The binder covers a mostly helical surface near the C-terminal end of a bacterial transporter sequence, along with part of its N-terminal loop. The structures and binding effects here are model predictions, and experiments might show otherwise.

Target: MTDPLHGVTLQTIVERLADEYGWEGLAQRVPVRCFQYDPSVQSSLKFLRKTPWARARVEALYVDLVTR

Starting binder, an 88-residue minibinder: SNLFEFYKNLSPLQQAAFNKNMERLKKSGDSESEIKAILSRAVEKASKIPGMAPVVLLVFLKSKSAKDFEKEFNKLVKSAEKEIAAAQ

Co-folded model of the target and the binder:
């Protein structure tokens, strides 16, 4: 298994992306509702857990960050 | 080809991970031609959905087999279509 996400929680992913890019930068890179309107870690987790495509885009951005 | 261009646009680290995963799937029993065919179809579908191209690599690196990749990627295509429709 070559999974770069092994052992990484969704919460950790969102926290690292928000820290790296800020909420505005994150919304520019992944333009989904949870980053565009009143973003927070908890509201983002709620949205992403029920929205598989959005979660996948966020996870892909994290993989880009750690494999750059 | 679309798959070749997709690969060329990956970073060196991403290309290394892609290559390592290609070899892992081949050792587990998938043919290279089947893997490339399924990836080509995924890249083509991703080209029509904003932001989906990086998701191809993500799902590929997580996949247990060529069939698992295609199943999981197609689920995400359906999810993307649903979310795009809801936004309109």
């Amino acid at each position: 298994m070559t999974d770069p996400l092994h052992g990484v929680t969704l919460q950790t992913i969102v926290e690292r992306l928000a820290d790296e890019y800020g909420w505005e930068g994150l919304a520019q890179r992944v333009p989904v509702r949870c980053f565009q309107y009143d973003p927070s870690v908890q509201s983002s987790l709620k949205f992403l857990r029920k929205t598989p495509w959005a979660r996948a885009r966020v996870e892909a951005l994290y993989v880009d960050l750690v494999t750059r | 080809s679309n798959l070749f261009e997709f690969y060329k646009n990956l970073s060196p680290l991403q290309q290394a991970a892609f290559n390592k995963n290609m070899e892992r799937l081949k050792k587990s029993g998938d043919s290279e031609s089947e893997i490339k065919a399924i990836l080509s179809r995924a890249v083509e579908k991703a080209s029509k959905i904003p932001g989906m191209a990086p998701v191809v690599l993500l799902v590929f690196l997580k996949s247990k087999s060529a069939k698992d990749f295609e199943k999981e990627f197609n689920k995400l295509v359906k999810s993307a279509e649903k979310e795009i429709a809801a936004a309109q």

Each step makes swaps in the baseline, the best binder so far.

## Step 1: positions 14 and 20

Problem: Gln14 hydrogen-bonds to the target's Asp64 and Thr67, and Lys20 rests on its Thr2. With glutamine 14 to tyrosine and lysine 20 to glutamine, is binding tighter?

Solution: No, predicted binding is far weaker, and no reliable pose emerges. A bulky ring may be unable to reproduce glutamine's hydrogen bonds, though either swap could be responsible.

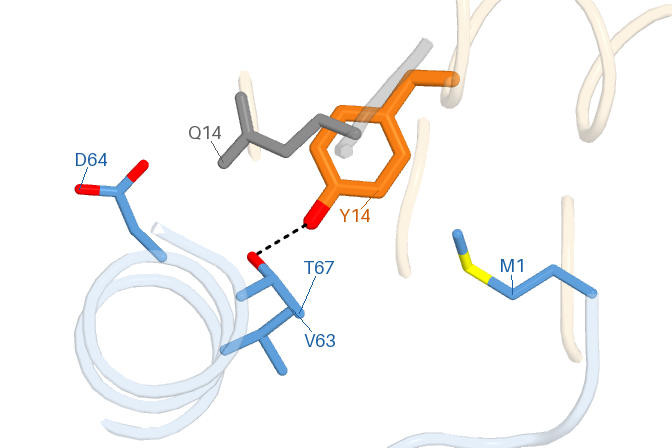
Glutamine 14 to tyrosine near the target's Asp64 and Thr67, with the old side chain gray, the new one orange and target residues blue. Here and below, any dashes link polar atoms that lie close in one sampled model; some don't hold up in repeat predictions, and the text doesn't count them.

## Step 2: position 58

Problem: Leu58 packs against the target's Leu5, Ala56, Glu59 and Ala60. Does leucine 58 to valine strengthen or weaken the complex?

Solution: It strengthens the modelled complex and becomes the baseline. Val58 contacts the target's Glu59, Ala60 and Val63, while Asn21 and the Leu61 backbone lose their hydrogen bonds to the target's Thr2. A shorter nonpolar side chain may fit more snugly against the target helix.

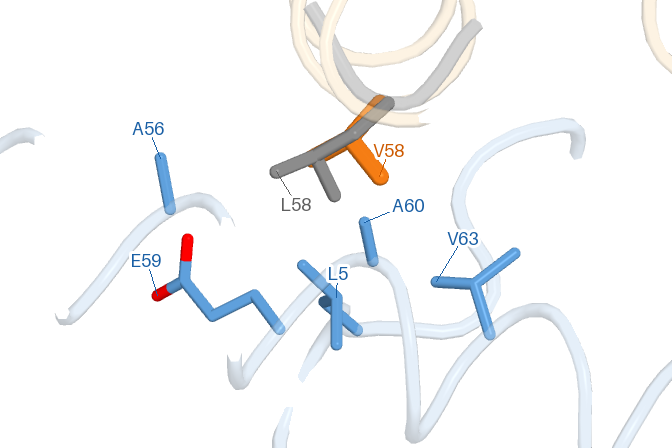
Leucine 58 to valine beside the target's Glu59, Ala60 and Val63.

## Step 3: positions 54 and 61

Problem: Pro54 grazes the target's Ala60 and Asp64, and Leu61 leans on its Pro4. Where do proline 54 to glutamate and leucine 61 to isoleucine leave the binder?

Solution: Behind the baseline in predicted binding. Glu54 only brushes the target, Ile61 still meets its Pro4, and Glu83 gains a salt bridge to its Arg33. These contacts do not explain the decline.

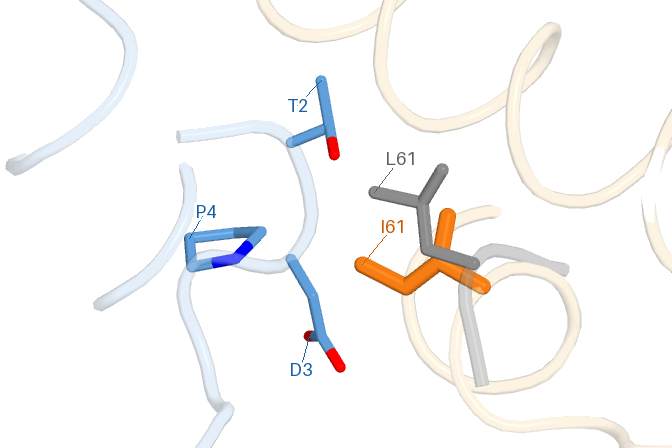
Leucine 61 to isoleucine near the target's Asp3 and Pro4.

## Step 4: positions 73 and 79

Problem: Phe73 has no lasting target contact, while Ser79 touches the target's Trp53 and hydrogen-bonds to its backbone. Phenylalanine 73 to leucine with serine 79 to alanine: good idea or bad?

Solution: Good idea: predicted affinity rises, and both carry forward. Leu73 stays off the target, and Ala79 touches its Trp53 without the hydrogen bond. The Gly51 backbone and Met52 now engage the target's Arg57, so the binder may settle differently. Neither swap can be credited alone.

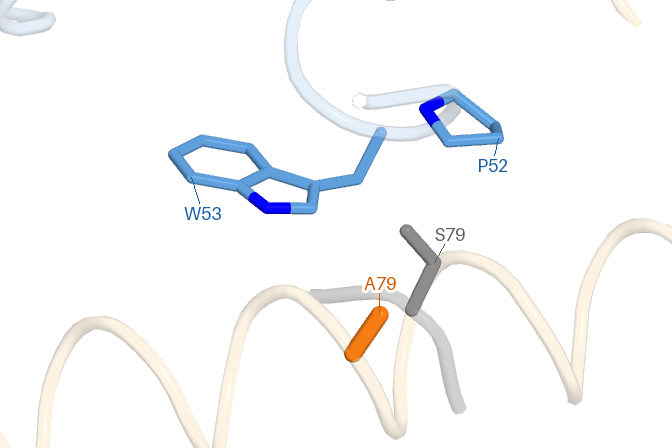
Serine 79 to alanine beside the target's Pro52 and Trp53.

## Step 5: positions 20 and 61

Problem: Lys20 and Leu61 lie against the target's Thr2 and Pro4, respectively. Should we expect improvement from lysine 20 to alanine and leucine 61 to alanine?

Solution: No, expect no meaningful change, so the baseline stays. Ala20 hardly reaches the target's Thr2, Ala61 meets its Asp3, and Asn21 hydrogen-bonds to the Thr2 backbone. Long side chains seem dispensable along this loop.

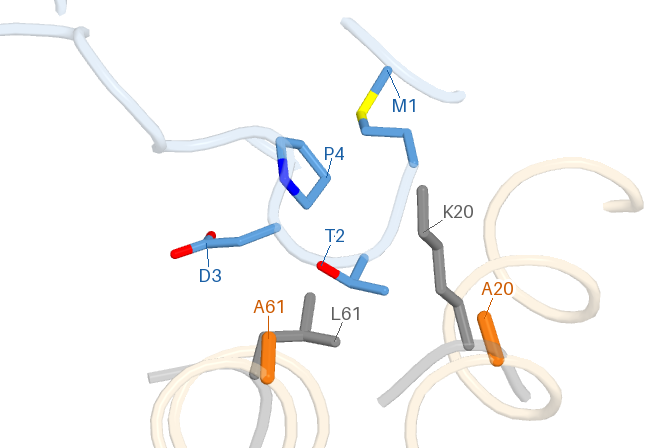
Lysine 20 to alanine and leucine 61 to alanine near the target's Thr2, Asp3 and Pro4.

## Step 6: positions 62 and 80

Problem: Lys62 forms a salt bridge with the target's Glu59, and Ala80 touches its Trp53. True or false: with lysine 62 to asparagine and alanine 80 to tyrosine, the binder binds less well.

Solution: False; computed binding is about the same, and the baseline stands. The salt bridge and contacts with the target's Arg57 disappear, while Tyr80, Ile49 and Val55 pack against its Trp53. Extra packing may offset the losses.

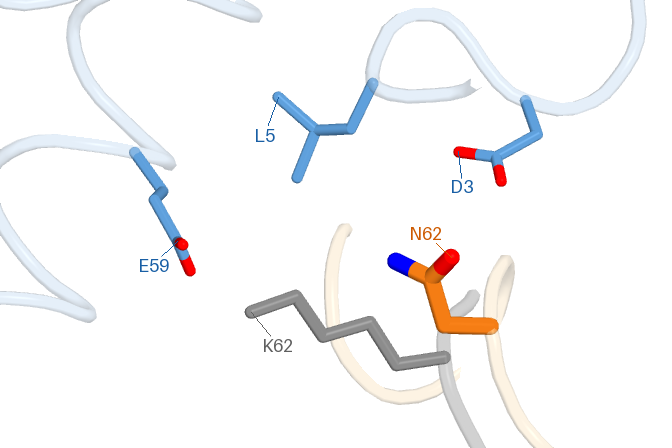
Lysine 62 to asparagine near the target's Asp3 and Glu59.

## Step 7: positions 55 and 62

Problem: Val55 sits against the target's Ala56 and Arg57, and Lys62 pairs with its Glu59. Do valine 55 to tyrosine and lysine 62 to arginine tighten binding?

Solution: No, predicted binding is much weaker, with no trustworthy pose. Arginine keeps the positive charge, so crowding by tyrosine is the likelier cause, though it is not tested alone.

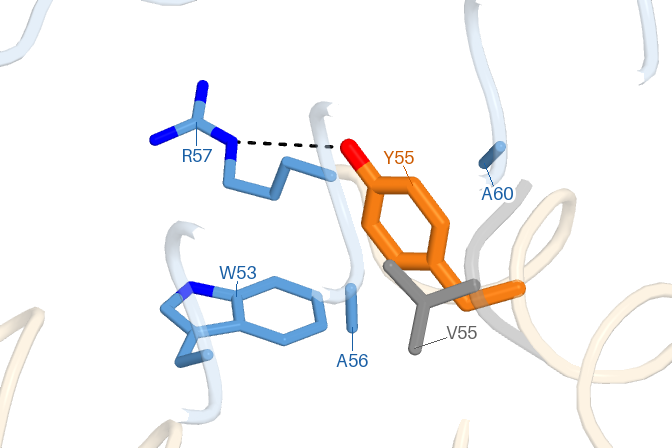
Valine 55 to tyrosine near the target's Trp53, Ala56 and Arg57.

## Step 8: positions 62 and 78

Problem: Lys62 bridges to the target's Glu59, while Lys78 makes no persistent target contact. Do lysine 62 to glutamine and lysine 78 to alanine strengthen or weaken the complex?

Solution: They weaken it sharply in the prediction, leaving the pose uncertain. Glutamine cannot form the salt bridge, but step 6 tolerates that loss. Missing compensation or an indirect effect of Ala78 may account for the difference.

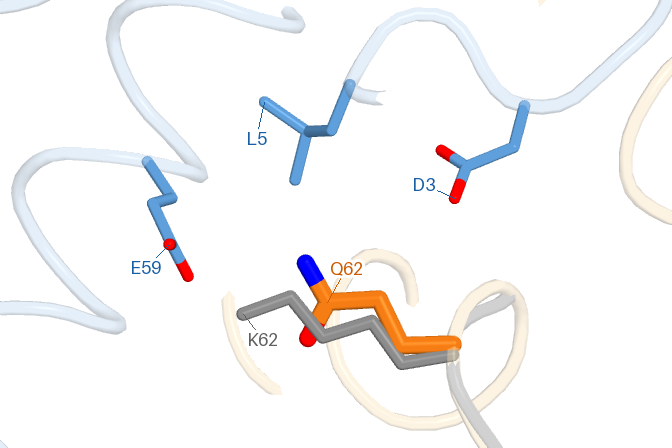
Lysine 62 to glutamine, laid onto the earlier design's pose, near the target's Glu59.

## Step 9: positions 76 and 79

Problem: Leu76 packs against the target's Pro52 and Trp53, and Ala79 also touches that tryptophan. Where do leucine 76 to lysine and alanine 79 to isoleucine stand against the baseline?

Solution: Far behind in predicted binding, and the binder cannot be placed with confidence. Lysine may bury a charge against nonpolar rings, and isoleucine may need more room than is available.

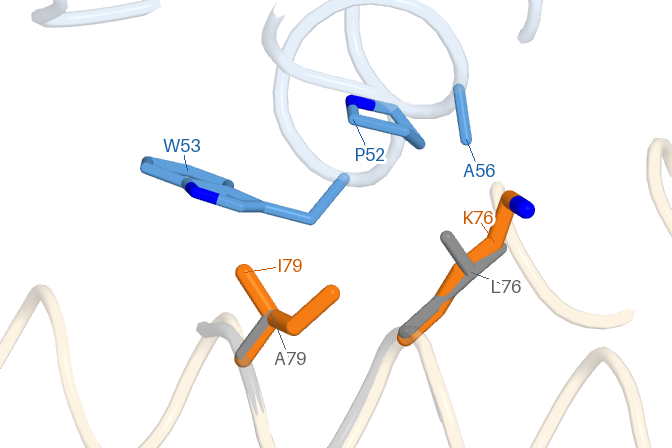
Leucine 76 to lysine and alanine 79 to isoleucine, laid onto the earlier design's pose, near the target's Pro52 and Trp53.

## Step 10: positions 62 and 83

Problem: Lys62 pairs with the target's Glu59, while Glu83 pairs with its Arg33 and touches its Trp53. Lysine 62 to arginine with glutamate 83 to aspartate: good idea or bad?

Solution: Good idea: computed affinity rises, making this the baseline. Arg62 keeps the salt bridge. Asp83 gives up the target's Arg33 but hydrogen-bonds to its Trp53 while still touching it. The shorter acid may suit the tryptophan better, though the gain belongs to the pair.

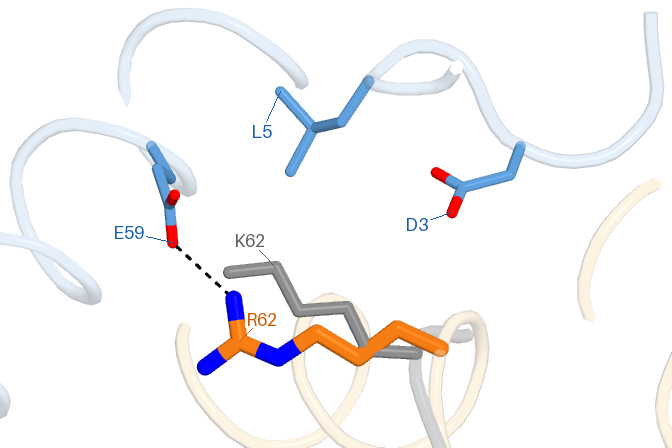
Lysine 62 to arginine near the target's Asp3 and Glu59.

## Step 11: position 52

Problem: Met52 lies across the target's Trp53 and Arg57. Should methionine 52 to alanine improve the binder?

Solution: No, expect a decline in binding. Ala52 reaches only the target's Trp53, and the hydrogen bonds from Gly51 to its Arg57 and from Asp83 to its Trp53 vanish. Methionine's long, flexible side chain probably helps hold this region together.

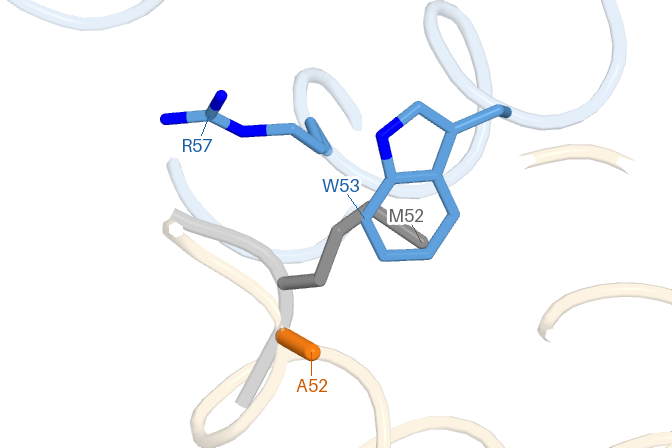
Methionine 52 to alanine beside the target's Trp53 and Arg57.

## Step 12: positions 20 and 58

Problem: Lys20 touches the target's Thr2, and Val58 now contacts its Leu5, Glu59 and Ala60. True or false: with lysine 20 to proline and valine 58 to histidine, the binder binds less well.

Solution: True; predicted binding is far poorer. His58 hydrogen-bonds to the target's Glu59, but Pro20 loses contact, and Ser11 and Gln14 let go of the target's Thr67. Proline may distort its helix, or histidine may be too bulky.

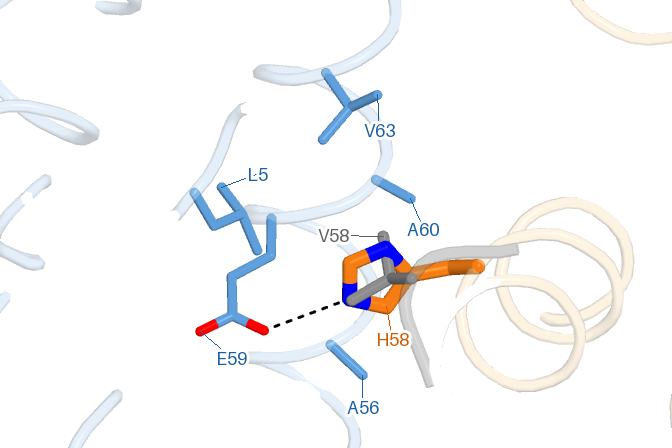
Valine 58 to histidine near the target's Ala56, Glu59 and Ala60.

## Step 13: positions 58 and 83

Problem: Val58 meets the target's Leu5, Glu59 and Ala60, and Asp83 hydrogen-bonds to its Trp53. Is binding tighter with valine 58 to alanine and aspartate 83 to glutamate?

Solution: No, modelled binding is much weaker. Ala58 reaches only the target's Ala60 and Val63. Glu83 touches the target's Trp53 without a hydrogen bond, and Leu76 slips off that ring. Reduced packing and the lost bond may both contribute.

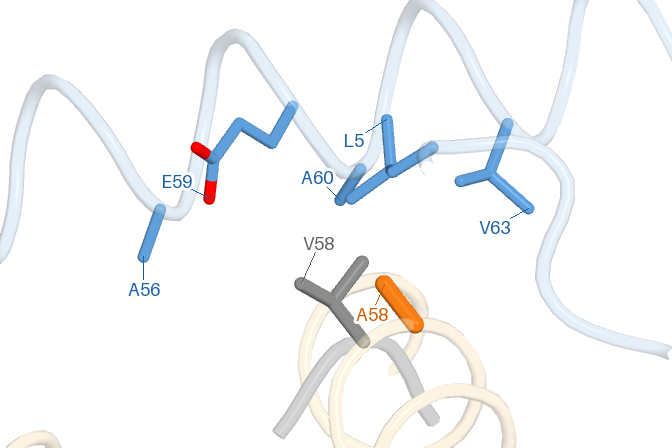
Valine 58 to alanine near the target's Leu5, Ala60 and Val63.

## Step 14: position 79

Problem: Ala79 now only skims the target's Trp53. Does alanine 79 to serine strengthen or weaken the complex?

Solution: Neither, by prediction, so alanine stays. Ser79 is just as peripheral and does not regain its original hydrogen bond. Either small residue appears acceptable here.

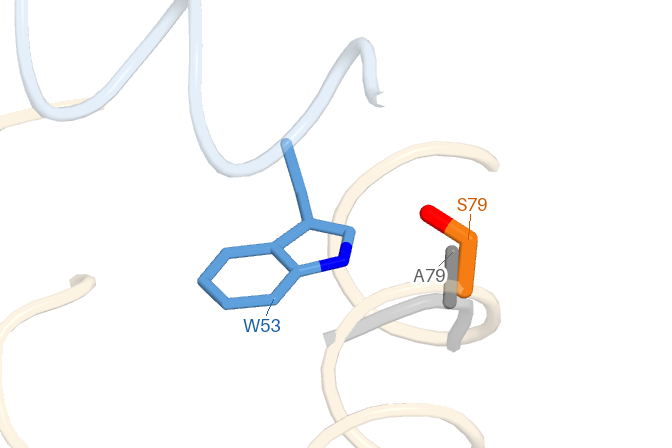
Alanine 79 to serine beside the target's Trp53.

## Step 15: positions 54 and 84

Problem: Pro54 grazes the target's Ala60, and Ile84 packs against its Trp53. Where do proline 54 to tyrosine and isoleucine 84 to methionine leave the binder?

Solution: Far behind the baseline in computed binding. Tyr54 makes only glancing contact and Met84 still meets the target's Trp53, so the contacts explain little. As in step 3, removing proline may alter the binder's backbone, but neither step isolates that swap.

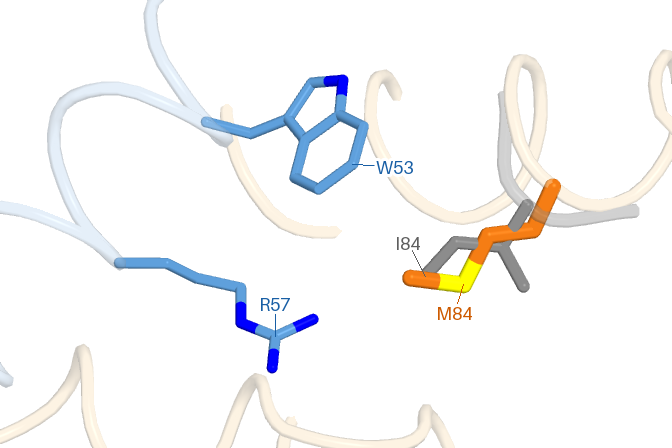
Isoleucine 84 to methionine near the target's Trp53 and Arg57.

## Step 16: positions 13 and 57

Problem: Leu13 rests on the target's Thr67, and the binder's Leu57 brushes the target's Val63. Leucine 13 to glutamate with leucine 57 to valine: good idea or bad?

Solution: Bad idea: predicted binding drops. Glu13 still touches the target's Thr67, but Gln14 stops packing there, and Val57 has no stable target contact. Less nonpolar coverage may be the cause.

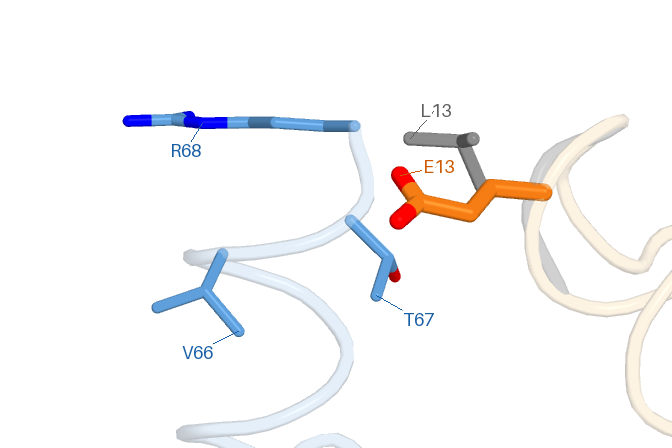
Leucine 13 to glutamate near the target's Thr67 and Arg68.

## Step 17: positions 17 and 58

Problem: Ala17 scarcely reaches the target's Thr2, and Val58 contacts its Leu5, Glu59 and Ala60. Should we expect improvement from alanine 17 to leucine and valine 58 to tyrosine?

Solution: No, expect weaker binding. Leu17 meets the target's Thr67, and Tyr58 adds packing with its Val63 and a hydrogen bond to its Glu59. However, the pose shifts, separating Gly51, Met52 and Val55 from the target's Arg57, Trp53 and Ala56, respectively. The added bulk may displace the binder.

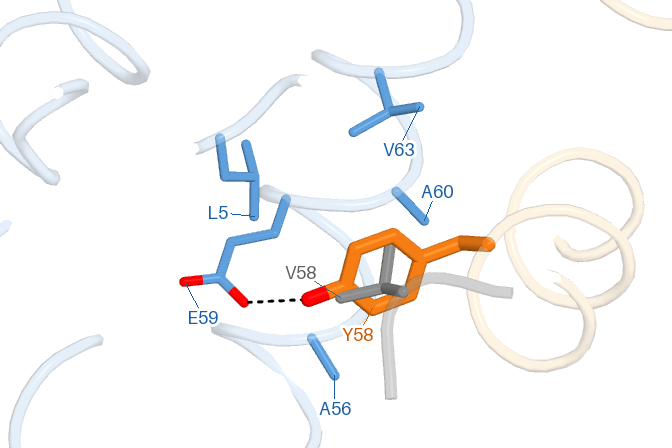
Valine 58 to tyrosine near the target's Leu5, Glu59 and Val63.

## What the target wants

The best design comes from step 10 and carries Val58, Arg62, Leu73, Ala79 and Asp83. It is predicted to bind far better than the start, with a confidently modelled interface.

Final binder: SNLFEFYKNLSPLQQAAFNKNMERLKKSGDSESEIKAILSRAVEKASKIPGMAPVVLVVFLRSKSAKDFEKELNKLVKAAEKDIAAAQ

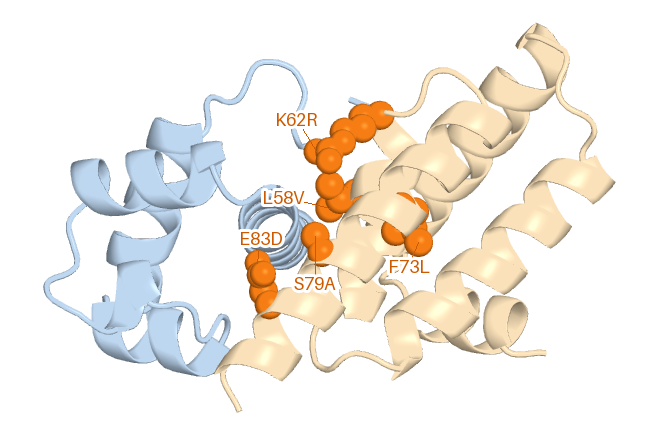
The final complex, with the target pale blue, the binder pale orange and side chains that differ from the start as orange spheres.

The predictions favor surrounding the target's Trp53 with nonpolar residues (Met52, Leu76, Ala80 and Ile84), with Asp83 supplying a hydrogen bond. Along the target helix, they favor compact valines at binder positions 55 and 58, and Arg62 opposite the target's Glu59, although that salt bridge is not always needed. Ser11, Leu13 and Gln14 hold the target's Thr67, with Gln14 also bonding to its Asp64.

Binder positions 20 and 61 tolerate alanine, and position 79 accepts alanine or serine. The predictions argue against shortening Met52. More tentatively, since these swaps come in pairs, they discourage rings at 14, 55 or 58, alanine at 58, charges at 13 or 76, proline at 20, isoleucine at 79 and replacing Pro54.